Researcher: A phenylalanine, set among strands and acidic residues, marks this site on the autoproteolytic subunit of bacterial translesion error-prone DNA polymerase V.

The target sequence is: MYSKNFQRIPILLSDAPLLALLIPNRVCAGFPSPAEDLGAQRIDLTQMLIVHAQATYFLRASGQSMIEAGIFDNDILVVDRAIKPRHNHIVVAVVDGDFTVKRLYQRAGRIKLKAANPTYPDIVPKEGQTIEVWGVVTSSIKQFLV

The starting minibinder, 78 residues long, is: MSENEKAEKAFLKIYKKAIKKLKKAKSDEEKRKIMKKAYKKLKKVYEEGEKKGAPKAKAMFEKILTLLLMEKGTIHAD

Predicted structure:
């Protein structure tokens, strides 16, 4: 059956795993070993990055307050809303309706949001103010210009 | 009308207005402002629903908030 409707259908929907080759050994420039078997194995980036598919969201980070945690401006954050937030998790949180990414401090009955950049202040809730955690950040993805 | 139905109507009214503004917004700063206002309104509906015995209010709040956040698209690290 020739289907004319499928000529321009992009592969935008992929429930199937997307396998890519992961080389487990460190690759050094100038070493004569690229033809040898490096113990390569296949990986599924969806499985590595997405544990709870129905609760996982991608959001773009903007700003510099988390650079020491490896989160930079314009990174894509992988956020999982099924993970229970714990002390030291990187979280997307809401303070007075403002969404931010910070490190959760949750110890001894105290809660605050810590920057991972010495030039940025921590967020300590004011009297009557609450911090609501929306989700736990599990990965940050940097895309370079090509 | 049940308390769940009252909460649902209020959530949807806030959502429809906020999502329209988010789609028209031309800067991330404008989106941040729209989102902050919408969150405060959604939070009030949620809190009223908890007080008046609308058990579905929490799930509706979280769903609507998530939809708006996805339209906003950006999380500030500042």
């Amino acid at each position: 059956m020739y289907s004319k409707n499928f000529q321009r259908i992009p592969i935008l929907l992929s429930d199937a795993p997307l396998l890519a080759l992961l080389i487990p050994n460190r690759v050094c420039a100038g070493f004569p070993s690229p033809a040898e078997d490096l113990g390569a194995q296949r990986i599924d980036l969806t499985q590595m990055l997405i544990v709870h598919a129905q609760a996982t969201y991608f959001l773009r980070a903007s700003g510099q307050s988390m650079i020491e945690a490896g989160i930079f401006d314009n990174d894509i954050l992988v956020v999982d809303r099924a993970i229970k937030p714990r002390h030291n998790h990187i979280v997307v949180a809401v303070v007075d309706g403002d969404f931010t990414v910070k490190r959760l401090y949750q110890r001894a009955g105290r809660i605050k949001l810590k920057a991972a950049n010495p030039t940025y202040p921590d967020i300590v809730p004011k009297e009557g103010q609450t911090i609501e955690v929306w989700g736990v950040v599990t990965s940050s993805i940097k895309q370079f210009l090509v | 009308m049940s308390e769940n139905e009252k909460a649902e109507k209020a959530f949807l009214k806030i959502y429809k207005k906020a999502i329209k503004k988010l789609k028209k917004a031309k800067s991330d700063e404008e989106k941040r402002k729209i989102m902050k206002k919408a969150y405060k309104k959604l939070k009030k509906v949620y809190e009223e629903g908890e007080k008046k015995g609308a058990p579905k209010a929490k799930a509706m709040f979280e769903k609507i908030l998530t939809l708006l956040l996805m339209e906003k698209g950006t999380i500030h690290a500042d």

How do they meet?

Modeller: Every structure and outcome here is computed from modelled complexes, not measured. The binder's second helix lies against target Gly97, Asp98 and Phe99, and its third covers target Tyr57, Leu59, Phe99 and Trp134. A short binder strand pairs with the target backbone at Arg60 and Ser62. Each mutant is compared with the parent sequence, the best design so far.

Researcher: What happens when binder Gly73 goes to Met and Ala77 to Ile?

Modeller: The mutant is a poorer predicted binder. Loop position 73 keeps its backbone bond to target Arg60. In the strand, Ile77 reaches target Met66 and Val101 but loses backbone pairing with Gln64 and Ser65, while binder His76 loses its own backbone bonds.

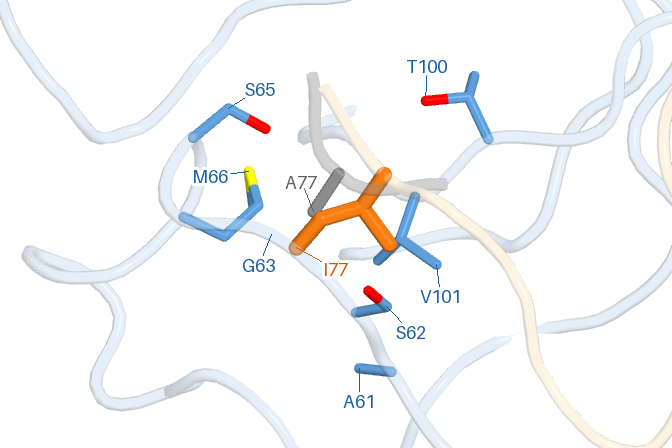
Ala77 to Ile, with the old side chain gray, the new one orange and target residues, including Gly63, Met66 and Val101, blue. In every panel, a dashed line is a polar contact in that particular model; some don't hold up in repeat predictions, and the text doesn't count them.

Researcher: And Arg32 to Phe with Met70 to Ile?

Modeller: The modelled interaction gets much weaker. On the second helix, Phe32 cannot form arginine's salt bridge to target Asp98, although binder Lys36 picks one up. On the third, Ile70 keeps target Tyr57 but loses Leu59 and Trp134. Either substitution could be responsible.

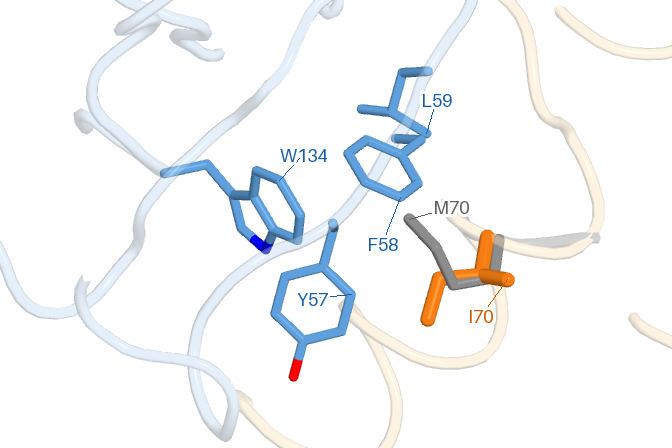
Met70 to Ile beside target Tyr57, Leu59 and Trp134.

Researcher: What about Glu62 to His and Leu69 to Ile, on the third helix?

Modeller: Together they are predicted to impair binding. Position 62 still only grazes target Arg81, and Ile69 retains target Leu59, Phe99 and Trp134. Binder Ile75 loses contact with target Phe99, so the changed branching may disturb neighbouring packing.

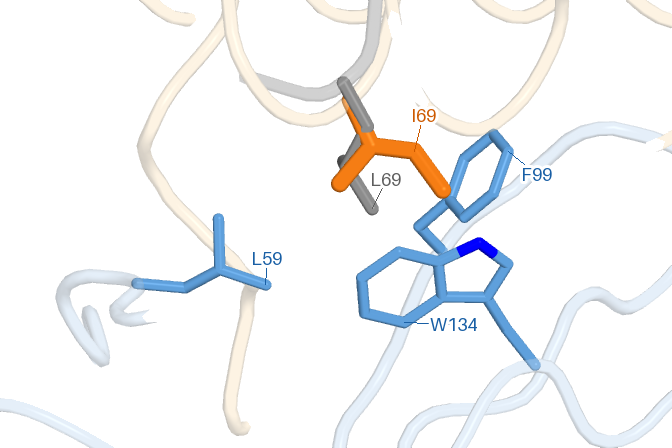
Leu69 to Ile with target Leu59, Phe99 and Trp134.

Researcher: How does Arg32 to Ile fare with Ala77 to Val?

Modeller: This mutant is less likely to bind, by the model. Ile32 gives up the bridge to target Asp98. Val77, like isoleucine, gains packing on target Met66 and Val101 at the expense of backbone pairing, suggesting that branched side chains displace the strand here.

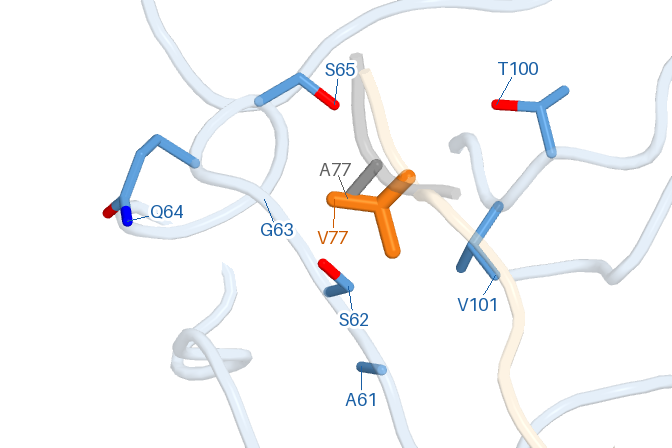
Ala77 to Val among target Ser62, Gly63, Ser65 and Val101.

Researcher: Suppose we change Lys36 to Ser and Thr74 to Arg?

Modeller: The pair is predicted to be deleterious. Ser36 trades packing against target Gly97 for a hydrogen bond to the Asp96 backbone. Arg74 lies against target Arg60, which threonine only brushes, and bonds to target Asn74. These contacts do not readily explain the decline.

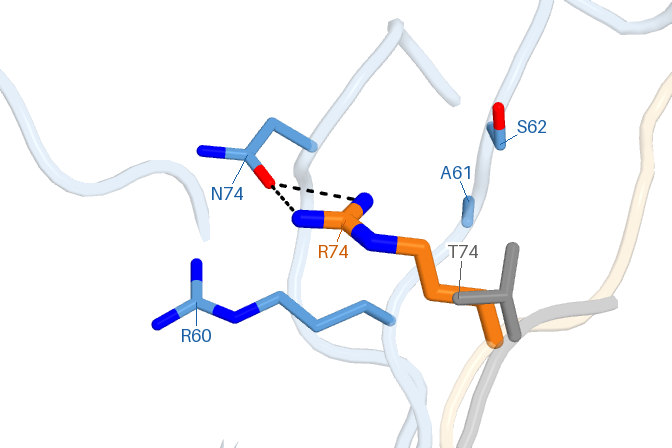
Thr74 to Arg near target Arg60 and Asn74, with the old binder overlaid on the new pose.

Researcher: What of Ala77 to Gln with Asp78 to Asn?

Modeller: The modelled interaction weakens. Gln77 adds contacts along the target loop from Gly63 to Met66, but backbone pairing with Gln64 and Ser65 again disappears. At the binder's end, Asn78 keeps its bond to target Lys102 and loses that to Ser65.

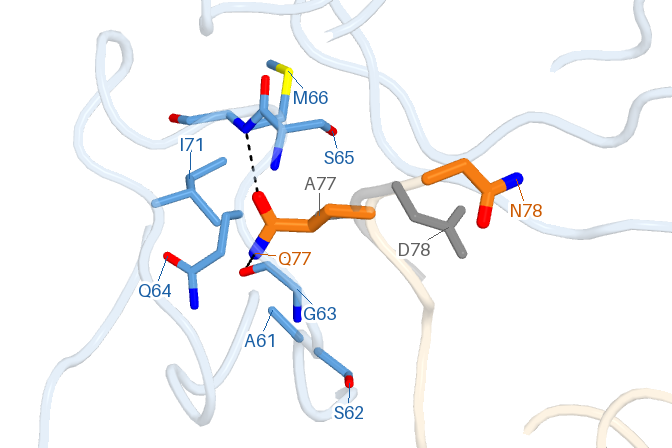
Ala77 to Gln and Asp78 to Asn beside target Gly63, Gln64, Ser65 and Met66.

Researcher: And Phe11 to Leu with Ile75 to Val?

Modeller: This is a better predicted binder, and it becomes the parent sequence. Position 11, on the first helix, has no lasting target contact either way. The smaller Val75 gives up target Thr100 but stays against Leu59, Val92, Phe99 and Val101. Binder His76 gains a backbone bond to target Phe99, and binder Thr66 bonds to target Arg81, though binder Lys43 loses its bridge to target Glu132. Valine may let the strand settle closer, but the substitutions cannot be credited separately.

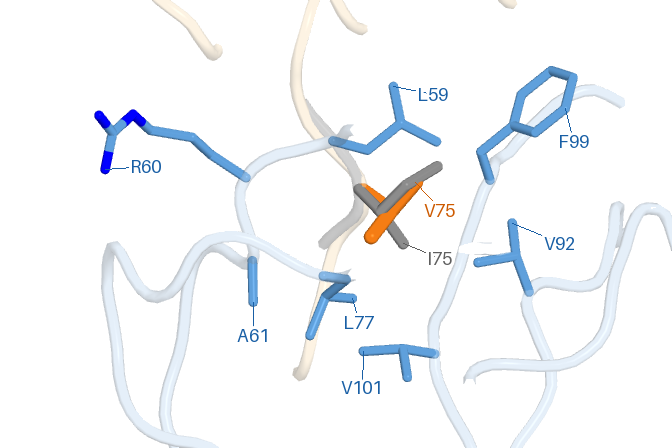
Ile75 to Val among target Leu59, Val92, Phe99 and Val101.

Researcher: From that parent, what does Ala77 to Lys do with Asp78 to Asn?

Modeller: The mutant is far less likely to bind, by the model. Lys77 stretches to target Ile71 and Phe72 but forfeits pairing with Gln64 and Ser65, and Asn78 loses its bonds to target Ser65 and Lys102. Extra side-chain contacts apparently cannot replace backbone bonds here.

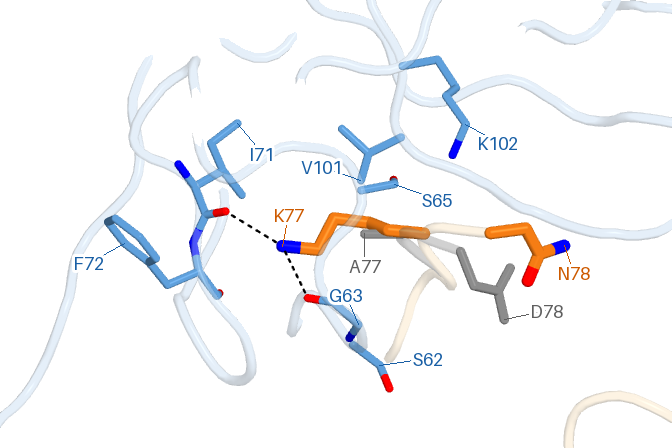
Ala77 to Lys and Asp78 to Asn with target Ser65, Ile71, Phe72 and Lys102.

Researcher: How about Glu8 to Asp and Met70 to Phe?

Modeller: They are predicted to impair binding. Asp8, on the first helix, newly touches target Tyr2. Phe70 leaves target Tyr57 and Leu59 for Pro10, perhaps because a rigid ring cannot follow methionine's flexible path.

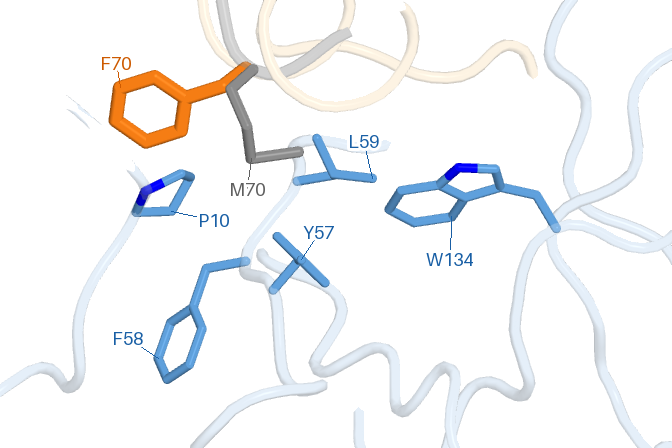
Met70 to Phe with target Pro10, Tyr57 and Leu59.

Researcher: And Arg32 to Trp with Tyr39 to Phe?

Modeller: That gives a much poorer predicted binder. Trp32 rests on target Phe99 instead of pairing charges with Asp98. Phe39, also on the second helix, keeps target Val94 and Gly97 but loses Asp96. Removing polar groups probably suits this acidic region badly.

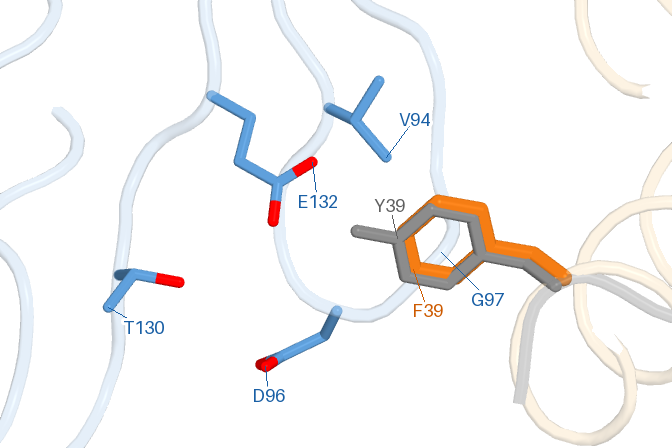
Tyr39 to Phe near target Val94, Asp96, Gly97 and Glu132.

Researcher: What if Met70 to Phe comes with Gly73 to Glu?

Modeller: The modelled interaction gets weaker. Glu73 preserves the backbone bond to target Arg60, while Phe70 holds target Tyr57 but again misses Leu59. Binder Thr66 also loses its bond to target Arg81.

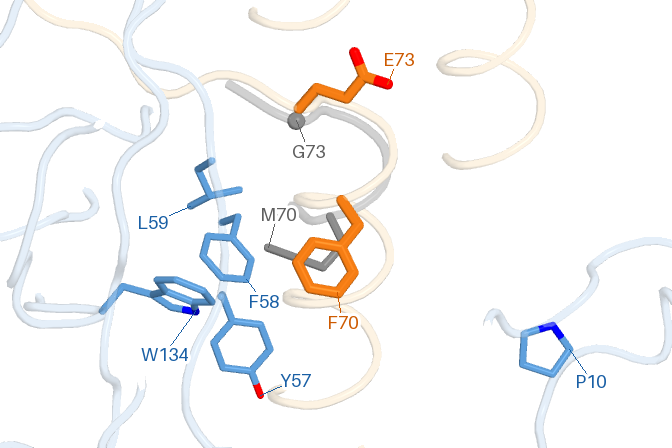
Met70 to Phe and Gly73 to Glu with target Tyr57, Leu59 and Trp134.

Researcher: What follows from Arg32 to His and Lys36 to Leu?

Modeller: The combination is predicted to be deleterious. Both new side chains touch target Asp98, and Leu36 adds Gly97, but the salt bridge is gone. Mostly neutral histidine seems an inadequate stand-in for arginine.

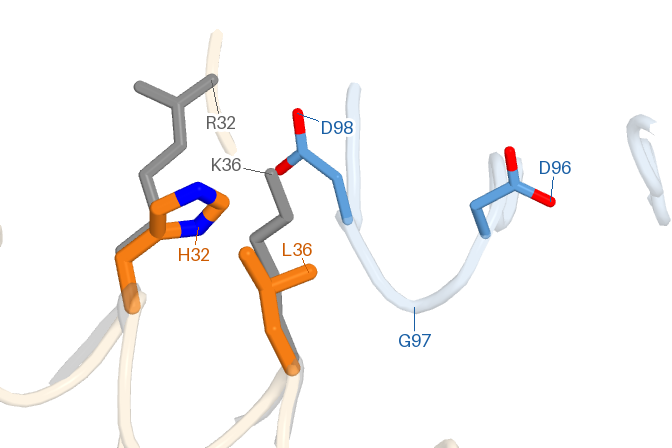
Lys36 to Leu and Arg32 to His beside target Asp96, Gly97 and Asp98.

Researcher: How about Glu62 to Asp and Leu65 to Val?

Modeller: They are predicted to improve binding, and both join the parent sequence. On the third helix, Val65 still meets target Phe99, while the shorter Asp62 loses the salt bridge that glutamate by now makes with target Arg81. Elsewhere, binder Tyr39 gains packing on target Phe99 and a hydrogen bond to Glu132, with which binder Lys43 bridges again. The benefit may be indirect, with shorter side chains letting the helices resettle.

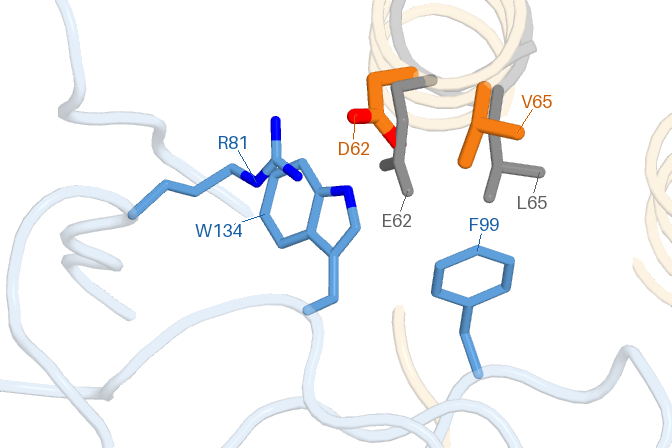
Leu65 to Val and Glu62 to Asp with target Arg81, Phe99 and Trp134.

Researcher: And Met35 to Leu with Lys56 to Asp?

Modeller: The pair is predicted to be roughly neutral, so the parent sequence stays. Leu35 covers target Phe99 as methionine does, suggesting either hydrophobic residue serves. Position 56 makes no stable target contact before or after.

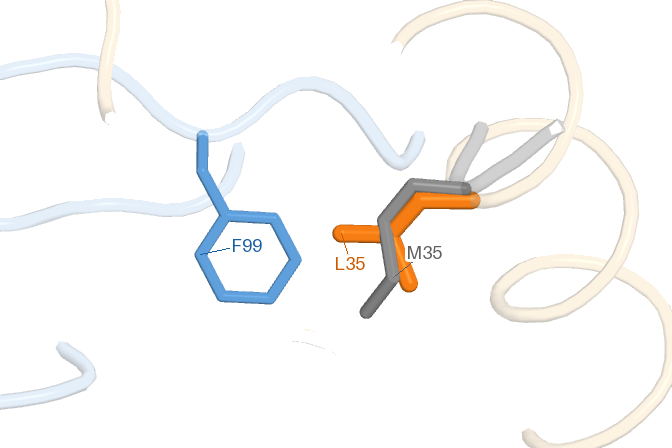
Met35 to Leu beside target Phe99.

Researcher: What about Lys36 to Asp and Met70 to Tyr?

Modeller: The modelled interaction becomes far weaker. Asp36 still meets target Gly97 but brings a negative charge near Asp96, a likely repulsion, and binder Arg32 loses its bridge to target Asp98. Tyr70 exchanges packing on target Tyr57 and Leu59 for a bond to the Phe58 backbone.

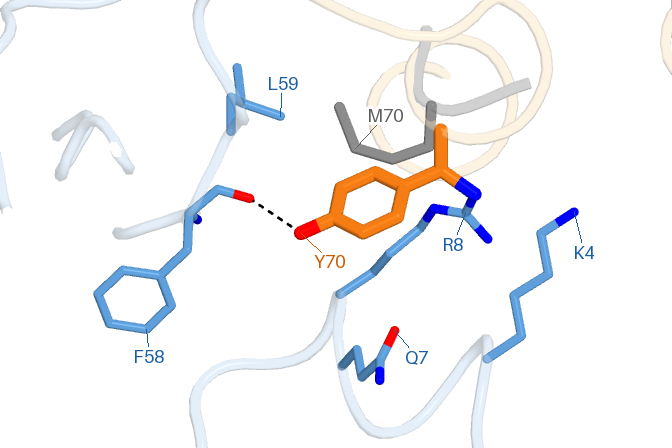
Met70 to Tyr near target Phe58 and Leu59, with the old binder overlaid on the new pose.

Researcher: How does Leu69 to Lys fare with Thr74 to Arg?

Modeller: They are predicted to impair binding severely. Lys69 keeps target Phe99 but loses Leu59 and Trp134, plausibly because charge is unwelcome on this hydrophobic patch. Arg74 again engages target Arg60 and Asn74, and adds a bond to the Ala61 backbone.

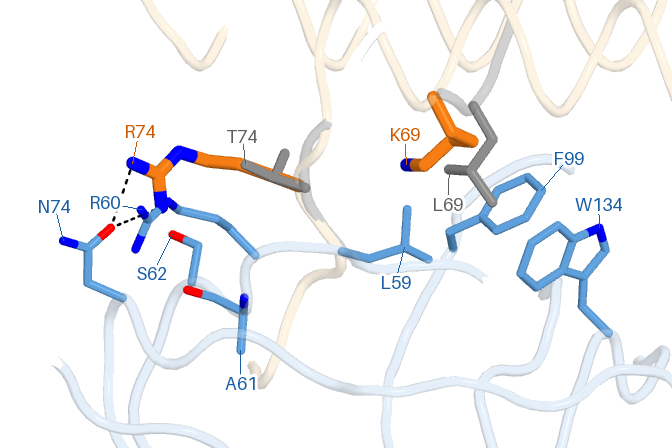
Thr74 to Arg and Leu69 to Lys with target Leu59, Arg60, Asn74, Phe99 and Trp134.

Researcher: And Arg32 to His with Lys43 to Glu?

Modeller: The mutant is a poorer predicted binder. His32 loses the bridge to target Asp98, and Glu43, its charge reversed, loses that to target Glu132 and merely skims Thr130. Binder Lys36 takes up target Asp98, apparently without compensating.

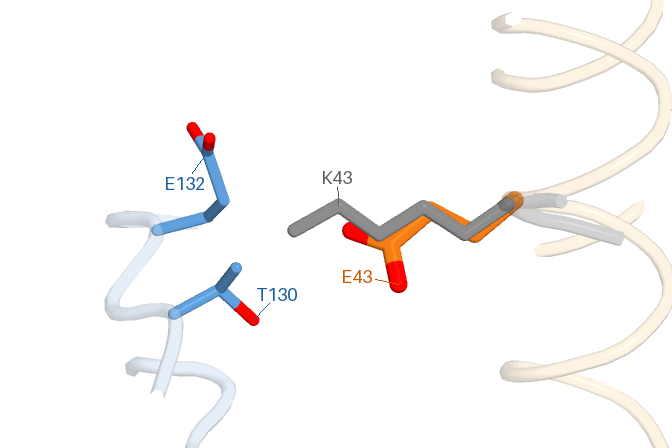
Lys43 to Glu near target Thr130 and Glu132.

Researcher: Which design is best overall?

Modeller: The one carrying Phe11 to Leu, Glu62 to Asp, Leu65 to Val and Ile75 to Val. It is a better predicted binder than the start, with a confidently modelled interface.

Its sequence is: MSENEKAEKALLKIYKKAIKKLKKAKSDEEKRKIMKKAYKKLKKVYEEGEKKGAPKAKAMFDKIVTLLLMEKGTVHAD

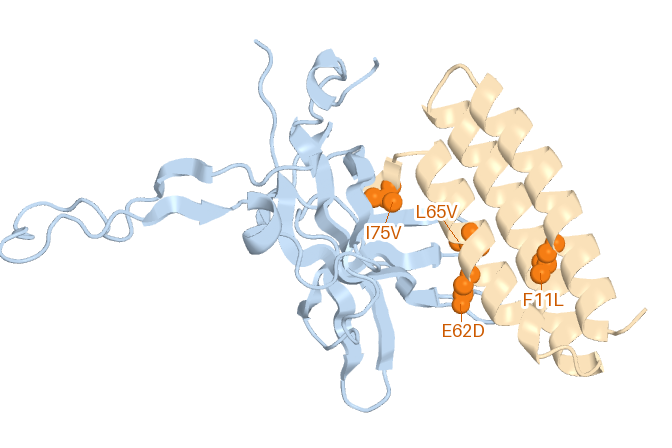
The whole final complex, target pale blue and binder pale orange, with side chains that differ from the start as orange spheres.

Researcher: What does this target want from a binder?

Modeller: The substitutions come in pairs, so single-position preferences are inferences. The predictions favor compact strand residues that preserve backbone pairing: binder Val75 against target Leu59, Val92, Phe99 and Val101, and binder Ala77 beside target Gly63. They favor hydrophobic cover for target Phe99 from binder Met35 or Leu35, Val65 and Leu69, with flexible binder Met70 reaching target Tyr57 and Leu59.

For the acidic region, they favor binder Arg32 facing target Asp98, and binder Lys43 and Tyr39 facing target Glu132. They disfavor enlarging binder position 77, rings or branching at 70, lysine at 69, replacing arginine at 32, and negative charge at 36 or 43.